Mutating an antibody Fv against a bacterial hydrogenase maturation protease

The antibody covered a patch of helix, strand and loop on a bacterial hydrogenase maturation protease, where acidic side chains lay beside exposed hydrophobic ones. Nothing was measured in a lab, and every structure and outcome here came from computation.

Target sequence: MGRQGNRVLIIGYGNPGRLDDGLGPEFAARMEKLNLEGVTVDSNYQLAVEDAAAIAEHDFVIFADADTAGAEPFHFEAVVPRSHMSFSSHSISADALMAMAEDLLNSRAEAYMLGIRGYEFNQFGERISPKALENLDSALDFMKQALEDCNFENYVTRNTAENR

Starting design: VH: QVQLVQSGAEVKKPGSSVKVSCKASGYYFGFFDTNWVRQAPGQGLEWMGRVLPVLREIDYAEKFKKRVTITADKSTSTAYMELSSLRSEDTAVYYCARFSLGSDKEHYWGQGTLVTVSS VL: EIVLTQSPDFQSVTPKEKVTITCSANSAVFMLYWYQQKPDQSPKLWVHGATNLMSGVPSRFSGSGSGTDFTLTINSLEAEDAATYYCHHEDDDSSTFGGGTKVEIK

This is the structural model for those sequences.
């Protein structure tokens, strides 16, 4: 095995009470039920500074979130650690969180974003739309495959390189 | 295991100050808010404020903002709440707590510190 | 600033009857919690995310609502459920509790 460990952290985040914004937590719930060795699953309403502590204990971090406008069924891209001026202790982006974990906790974790395409947001409700559920199923199958070898860089969506 | 252990009960005179400590263990203290909540006898819970040590970020409830000072010492994993200009109405149990923000995980509370203000 | 208003302040309820507790916010909230507190004890987290029971909470409890109006229900009151219940919300600047609802066995 050419890597140090396979400690993988999955953080699914979003608001289950806001329709398709529940995609992240639902993804996390379904992944947790698989009981995969070496995989820790967290379900959050939003990312917070406290998540840096968990990140620092893992080799890979997979963020899962609803995507309002991205490619169907989902996209998968690397998260590059970057400090941002516009975050608070209780609302932090994935790239800022990774920068914090690296700078303050010496995290070496490699992080990726799984953006699952959703359609219905801005209303209260715990229902995920039928099309978003199809995208969720696709994302689950994808992640199960990617976790077999943990070579996540090989699974990055090609369109991501065009936005650099 | 996560633990929050508070300093012991205190009896104070009106006009004085009290400083309650909360020693945390079992987690990365600096990366979590430590919240302060009080409860007067027979009354509800009142949030007083919180500190996030790693960012040196402190939020105060408006009601207490002028009389409360919240601090943290990362080297001892200890948070402090100091309430000044004490009045009889400040008689309460004072709790420190770690709430799990952005997560559906457990919330942890200290055992509480009774502060009695009497003349 | 978010204000949480609980109703009623107090209920005395016959065993096995239904208990309904409401919590109204003056503006939309996302992270709404319910706590149970018994005399001389620290509060215990009972419901997270408005609807999700914490581990070990009996299924006779349920949480519902979103936005500004939330409800905690005990479908068939048991003696051990006599307690004070608080709703709780957090945001970037503050944390807020409702005034509490004391539930007693009649």
């Amino acid at each position: 095995m050419g890597r140090q460990g396979n400690r993988v952290l999955i953080i699914g985040y979003g608001n289950p009470g806001r329709l398709d914004d529940g995609l992240g937590p639902e993804f996390a719930a379904r992944m947790e039920k698989l009981n995969l060795e070496g995989v820790t699953v967290d379900s959050n309403y939003q990312l917070a500074v406290e998540d840096a502590a968990a990140i620092a204990e893992h080799d890979f971090v997979i963020f899962a979130d609803a995507d309002t406008a991205g490619a169907e069924p989902f996209h998968f891209e690397a998260v590059v650690p970057r400090s941002h001026m516009s975050f608070s202790s209780h609302s932090i982006s994935a790239d800022a969180l990774m920068a914090m974990a690296e700078d303050l906790l010496n995290s070496r974790a490699e992080a990726y974003m799984l953006g699952i395409r959703g359609y219905e947001f801005n209303q209260f409700g715990e229902r995920i739309s039928p099309k978003a559920l199809e995208n969720l199923d696709s994302a689950l199958d994808f992640m199960k495959q990617a976790l077999e070898d943990c070579n996540f860089e090989n699974y990055v969506t090609r369109n991501t390189a065009e936005n650099r | 295991q996560v633990q929050l252990v508070q300093s012991g009960a205190e009896v104070k005179k009106p006009g004085s100050s009290v400083k309650v400590s909360c020693k945390a263990s079992g987690y990365y203290f600096g990366f979590f808010d430590t919240n302060w909540v009080r409860q007067a006898p027979g009354q509800g819970l009142e949030w007083m404020g919180r500190v996030l040590p790693v960012l040196r970020e402190i939020d105060y409830a408006e009601k207490f903002k002028k009389r409360v000072t919240i601090t943290a010492d990362k080297s001892t994993s200890t948070a402090y709440m100091e309430l000044s200009s004490l009045r009889s109405e400040d008689t309460a149990v004072y709790y420190c707590a770690r709430f799990s923000l952005g997560s559906d995980k457990e919330h942890y509370w200290g055992q509480g510190t009774l502060v009695t203000v009497s003349s | 600033e978010i204000v949480l208003t609980q109703s009623p302040d107090f209920q005395s309820v016959t065993p096995k009857e239904k208990v309904t507790i409401t919590c109204s916010a003056n503006s939309a909230v996302f992270m709404l919690y319910w706590y149970q507190q018994k005399p001389d004890q620290s509060p215990k987290l009972w419901v997270h995310g408005a609807t999700n029971l914490m581990s070990g909470v009996p299924s006779r409890f349920s949480g519902s609502g979103s936005g500004t109006d939330f409800t905690l229900t005990i479908n068939s009151l048991e003696a051990e459920d006599a307690a004070t219940y608080y709703c709780h919300h957090e945001d970037d600047d503050s944390s807020t509790f409702g005034g509490g609802t004391k539930v007693e066995i009649k």

Binder residues are marked H: (heavy chain) or L: (light chain) and numbered sequentially along each chain; target residues have no prefix. Each trial was built on and compared with the working design, the best so far.

Trial 1 made H:L101Y/S103A/D104E in CDR-H3. H:L101 had touched H90 and hydrogen-bonded to E50 through its backbone, H:S103 had grazed S43, N44 and Y45, and H:D104 had lacked a steady partner. Predicted affinity was about the same. The tyrosine kept the backbone bond and traded H90 for N44, perhaps an even exchange.

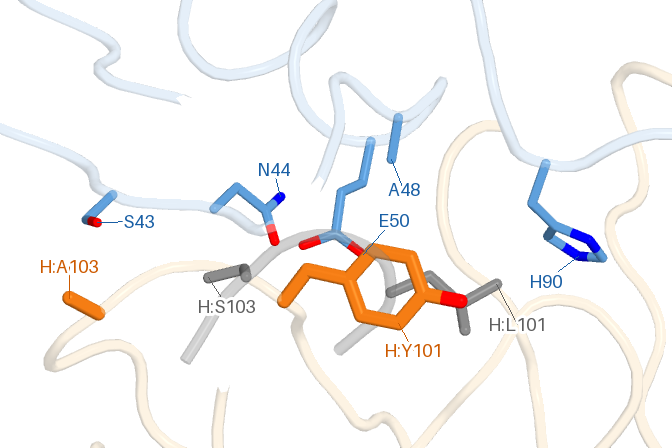
H:L101Y/S103A near N44, E50 and H90, with old side chains gray, new ones orange and target residues blue. Throughout, dashed lines are the polar contacts of just the one model drawn; some don't hold up in repeat predictions, and the text doesn't count them.

Trial 2 combined H:F32S/S103K with L:F30L. H:F32 in CDR-H1 had rested against E50, while H:S103 had skimmed the S43 region and L:F30 in CDR-L1 had brushed N15. The set was predicted to be harmless but brought no gain. New contacts of H:K103 with D42 and L:L30 with N15 and Y45 may have offset looser contact at E50 and H90.

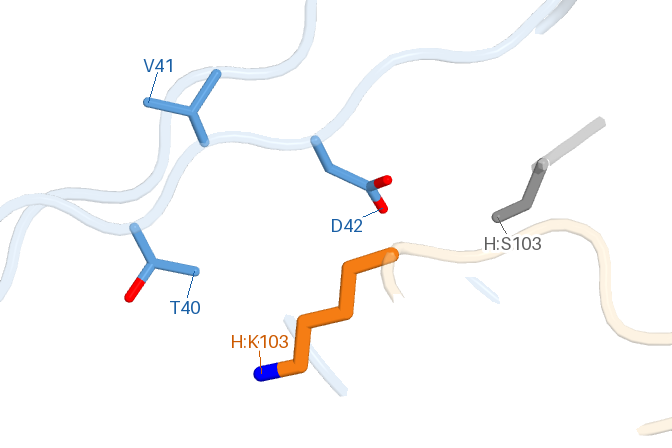
H:S103K beside T40, V41 and D42, with the old binder overlaid on the new pose.

Trial 3 tested H:F32K with L:F30M/G49R, replacing the same phenylalanines and a CDR-L2 glycine whose backbone bonded to Y45. Predicted affinity was far lower. The binder could not be placed reliably, so crowding by arginine at the glycine site was only a possibility.

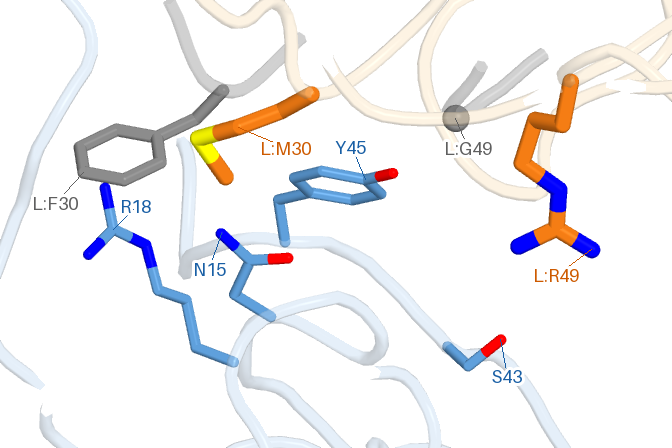
L:F30M/G49R with N15, R18, S43 and Y45.

Trial 4 introduced H:F31I/F32L/L52V. H:F31 had nestled among V49, A52, M100, L104 and L105, H:F32 against E50, and H:L52 in CDR-H2 against V49 and S89. The mutations were predicted to destabilize the complex greatly. No dependable structure emerged, but since all three stayed hydrophobic, shape probably mattered somewhere among them.

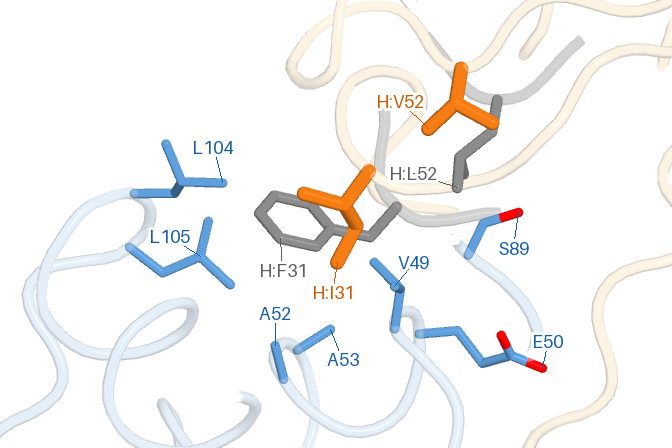
H:F31I/L52V with V49, E50, S89, L104 and L105.

Trial 5, H:F32S/R50I/L52S, replaced side chains lying against E50, H90 and the V49 and S89 pair, respectively. It was predicted to be very harmful, and the binding position became uncertain. Because H:F32S had been tolerated in trial 2, suspicion fell on the CDR-H2 mutations.

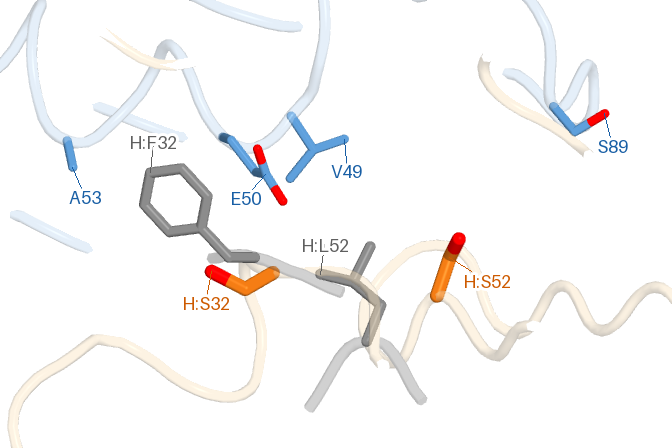
H:F32S/L52S with V49, E50, A53 and S89.

Trial 6 paired H:F32I/R50S with L:G49W, at residues that had contacted E50, H90 and Y45. Predicted affinity fell sharply, leaving no trustworthy contacts to inspect. Losing H:R50 and enlarging L:G49 had each now accompanied two large losses, though neither was tested alone.

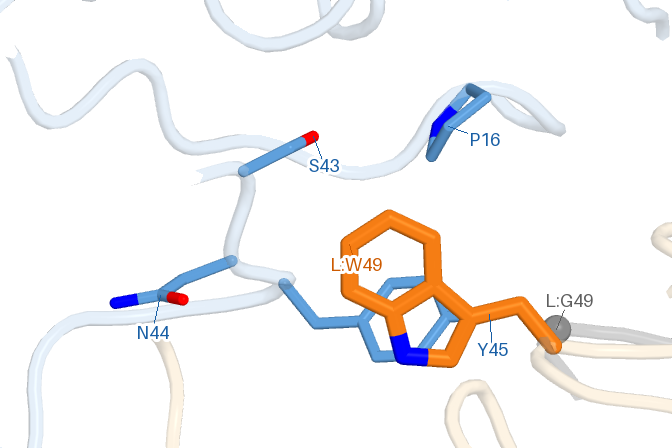
L:G49W near P16, S43, N44 and Y45, with the variant overlaid on the earlier pose.

Trial 7 made H:F31V/L55F/L101R. H:F31 had occupied the hydrophobic patch around V49 and M100, H:L55 in CDR-H2 had touched F87, and H:L101 had met E50 and H90. The combination was predicted to stabilize the complex and became the working design. H:V31 sat against V49 and E50, H:F55 spanned F87 and M100, and H:R101 kept the leucine's contacts. The CDR-H3 backbone gained bonds to E50 and D42, although H:S100 lost its bond to E50. Redistributed hydrophobic bulk and positive charge near an acidic surface may both have contributed.

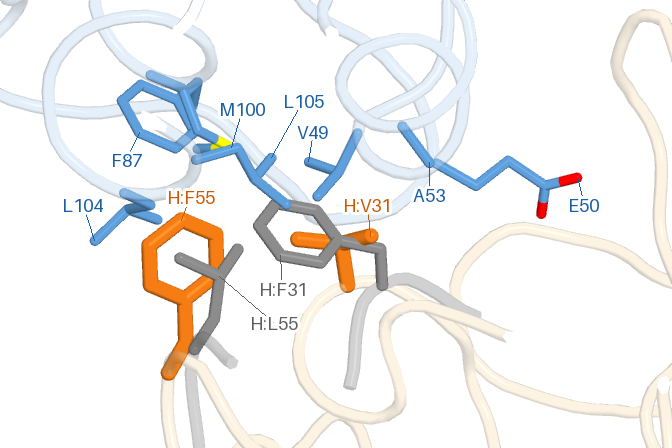
H:F31V/L55F with V49, E50, F87 and M100.

Trial 8 joined H:G102S to L:M31Y. The glycine backbone had bonded to E50, and the CDR-L1 methionine had lain against Y45. The pair was predicted to be neutral and was dropped. H:S102 bonded to D42, L:Y31 to N44 and H:S100 to E50, but backbone bonds from H:101 and H:102 to E50 disappeared, possibly cancelling the gains.

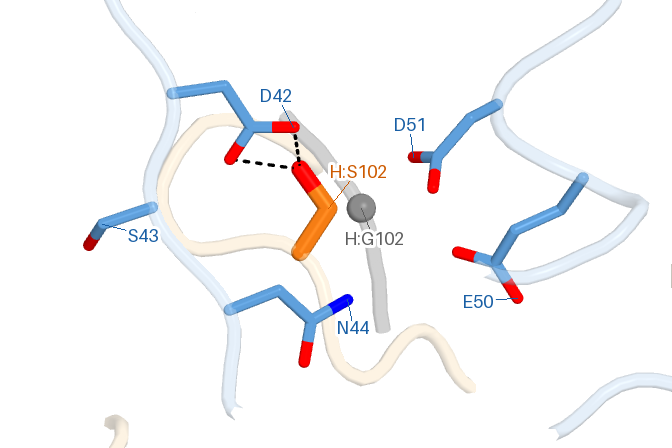
H:G102S among D42, N44, E50 and D51.

Trial 9 tried H:L52N/V54F with L:D92L. The heavy-chain residues had touched S89 and L104, respectively, and the backbone of L:D92 in CDR-L3 had bonded to H90. Predicted affinity was lower. Those partners stayed in contact and H:F54 added M100, but the H90 bond and the bond from H:G102 to E50 were lost. H:D33 also came close to E50, so charge repulsion may have added to the cost.

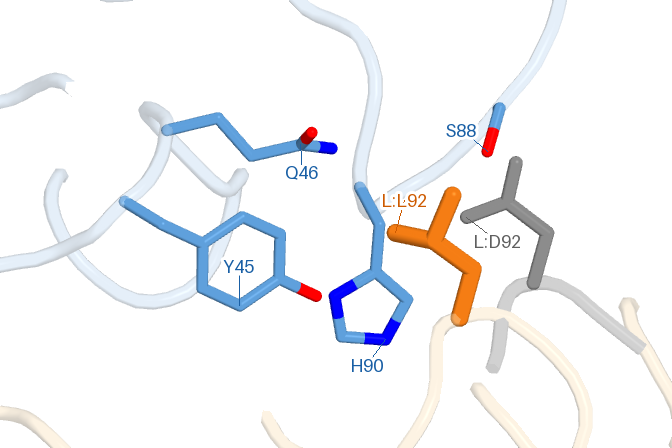
L:D92L with Y45, Q46, S88 and H90.

Trial 10 was H:F55Y/K105R. H:F55 had contacted F87 and M100, while H:K105 in CDR-H3 had formed a salt bridge with D42 and bonded to the S43 backbone. Predicted affinity hardly moved. The tyrosine lay against V49, S86, S89 and M100, and the arginine paired with E32, apparently swapping like for like.

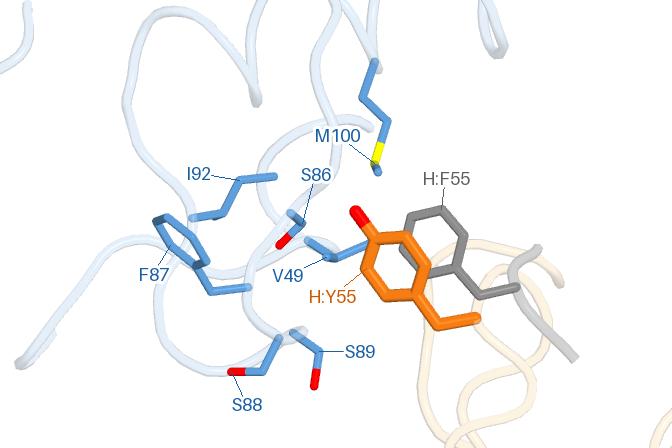
H:F55Y with V49, S86, F87, S89 and M100.

Trial 11 made H:G102S/D104L, changing the glycine bonded to E50 and an aspartate with no lasting contact. This was predicted to be helpful, and both mutations entered the working design. H:S102 bonded to D42, H:S100 regained E50, and H:L104 settled against T40 and D42 with a backbone bond to the latter. Given trial 8, replacing an acid near D42 with leucine seemed the likelier cause, though it was not isolated.

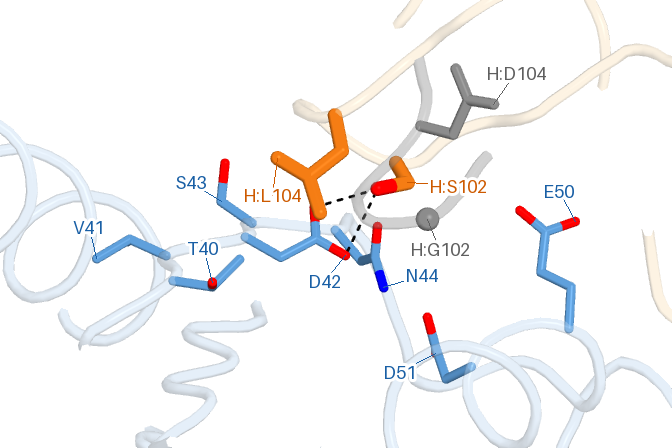
H:G102S/D104L with T40, D42 and E50.

Trial 12 introduced H:L52F/F99M/L104M. H:L52 had touched V49 and S89, H:F99 in CDR-H3 had grazed E50, and H:L104 had covered T40 and D42. The complex was predicted to be strongly destabilized. H:F52 lost V49 and H:M104 lost the backbone bond to D42, but these modest changes did not explain so large a drop.

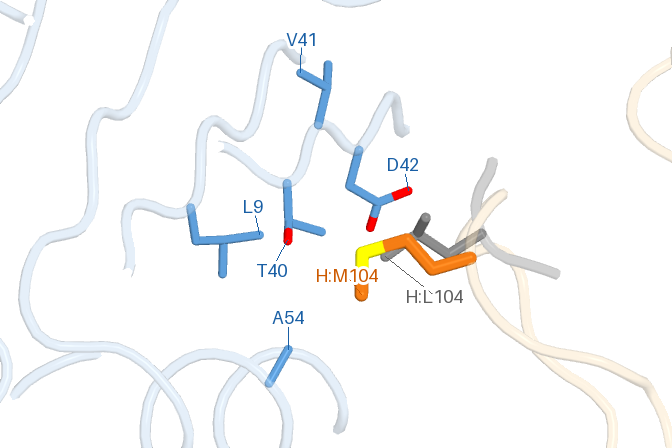
H:L104M with L9, T40, D42 and A54.

Trial 13 tested H:Y28T/S103E/L104R. H:Y28 in CDR-H1 had leaned on A53 and L105, H:S103 had hydrogen-bonded to D42 and S43, and H:L104 had met T40 and D42. No real change in affinity was predicted. H:T28 retained L105 and H:E103 a backbone bond to S43, while a salt bridge from H:R104 to E32 may have compensated for lost contact with A53 and T40.

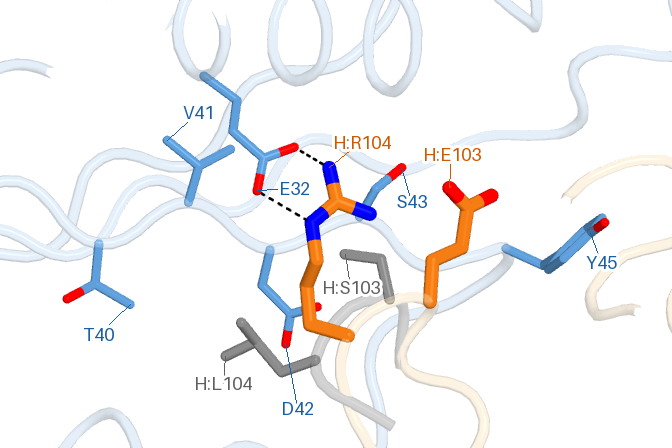
H:S103E/L104R with E32, T40, D42 and S43.

Trial 14 combined H:S103K with L:F30L, replacing the serine bonded to D42 and S43 and a ring now resting on N15 and Y45. The pair was predicted to be harmless, and the working design stood. H:K103 formed salt bridges with D42 and D51, and L:L30 kept only Y45. The charge pairs perhaps just made up for the lost hydrogen bonds.

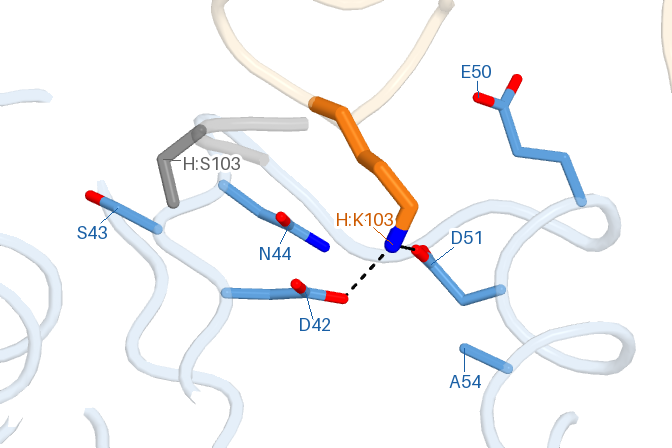
H:S103K near D42, S43 and D51, with the old binder overlaid on the new pose.

Trial 15 made H:Y28P/S103K/K105F. H:Y28 had touched A53 and L105, H:S103 had bonded to D42 and S43, and H:K105 no longer had a steady partner. Predicted affinity was higher, and all three were kept. H:P28 stayed on L105, H:K103 paired with E32 while lying against D42, and H:F105 covered A53 and A54. Putting a ring over these alanines plausibly helped, but the mutations were only assessed together.

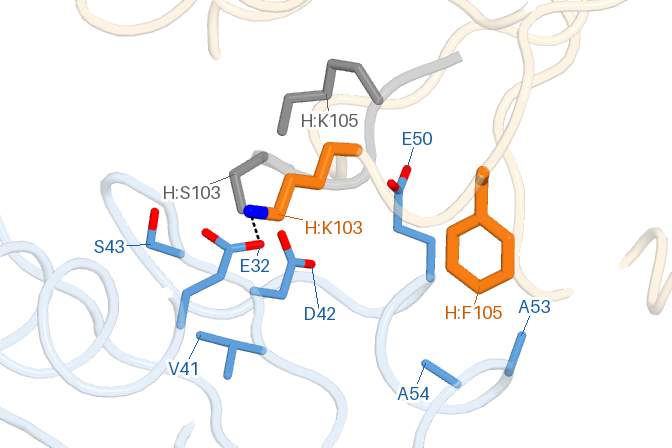
H:S103K/K105F with E32, D42, A53 and A54.

The best design overall carried H:Y28P/F31V/L55F/L101R/G102S/S103K/D104L/K105F and an unchanged light chain. Its interface was modelled with confidence, and its predicted affinity was far higher than at the start.

Final design: VH: QVQLVQSGAEVKKPGSSVKVSCKASGYPFGVFDTNWVRQAPGQGLEWMGRVLPVFREIDYAEKFKKRVTITADKSTSTAYMELSSLRSEDTAVYYCARFSRSKLFEHYWGQGTLVTVSS VL: EIVLTQSPDFQSVTPKEKVTITCSANSAVFMLYWYQQKPDQSPKLWVHGATNLMSGVPSRFSGSGSGTDFTLTINSLEAEDAATYYCHHEDDDSSTFGGGTKVEIK

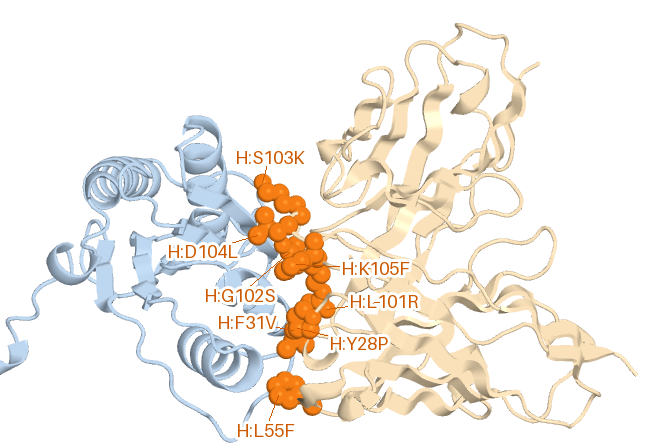
The whole final complex, with the target pale blue, the binder pale orange and mutated side chains as orange spheres.

The predictions favored a CDR-H3 that met the target's acids with hydrogen bonds and positive charge: H:S100 and the H:R101 backbone at E50, H:S102 at D42, and H:K103 at E32, although H:103 accepted varied side chains. They also favored hydrophobic contacts around this polar center, with leucine at H:104 on T40, phenylalanine at H:105 on A53 and A54, valine at H:31 on V49, and an aromatic at H:55 by M100. New salt bridges did not reliably raise predicted affinity. The predictions disfavored every variant that replaced H:R50 or H:L52 or put a bulky residue at L:G49, though those mutations always came with others.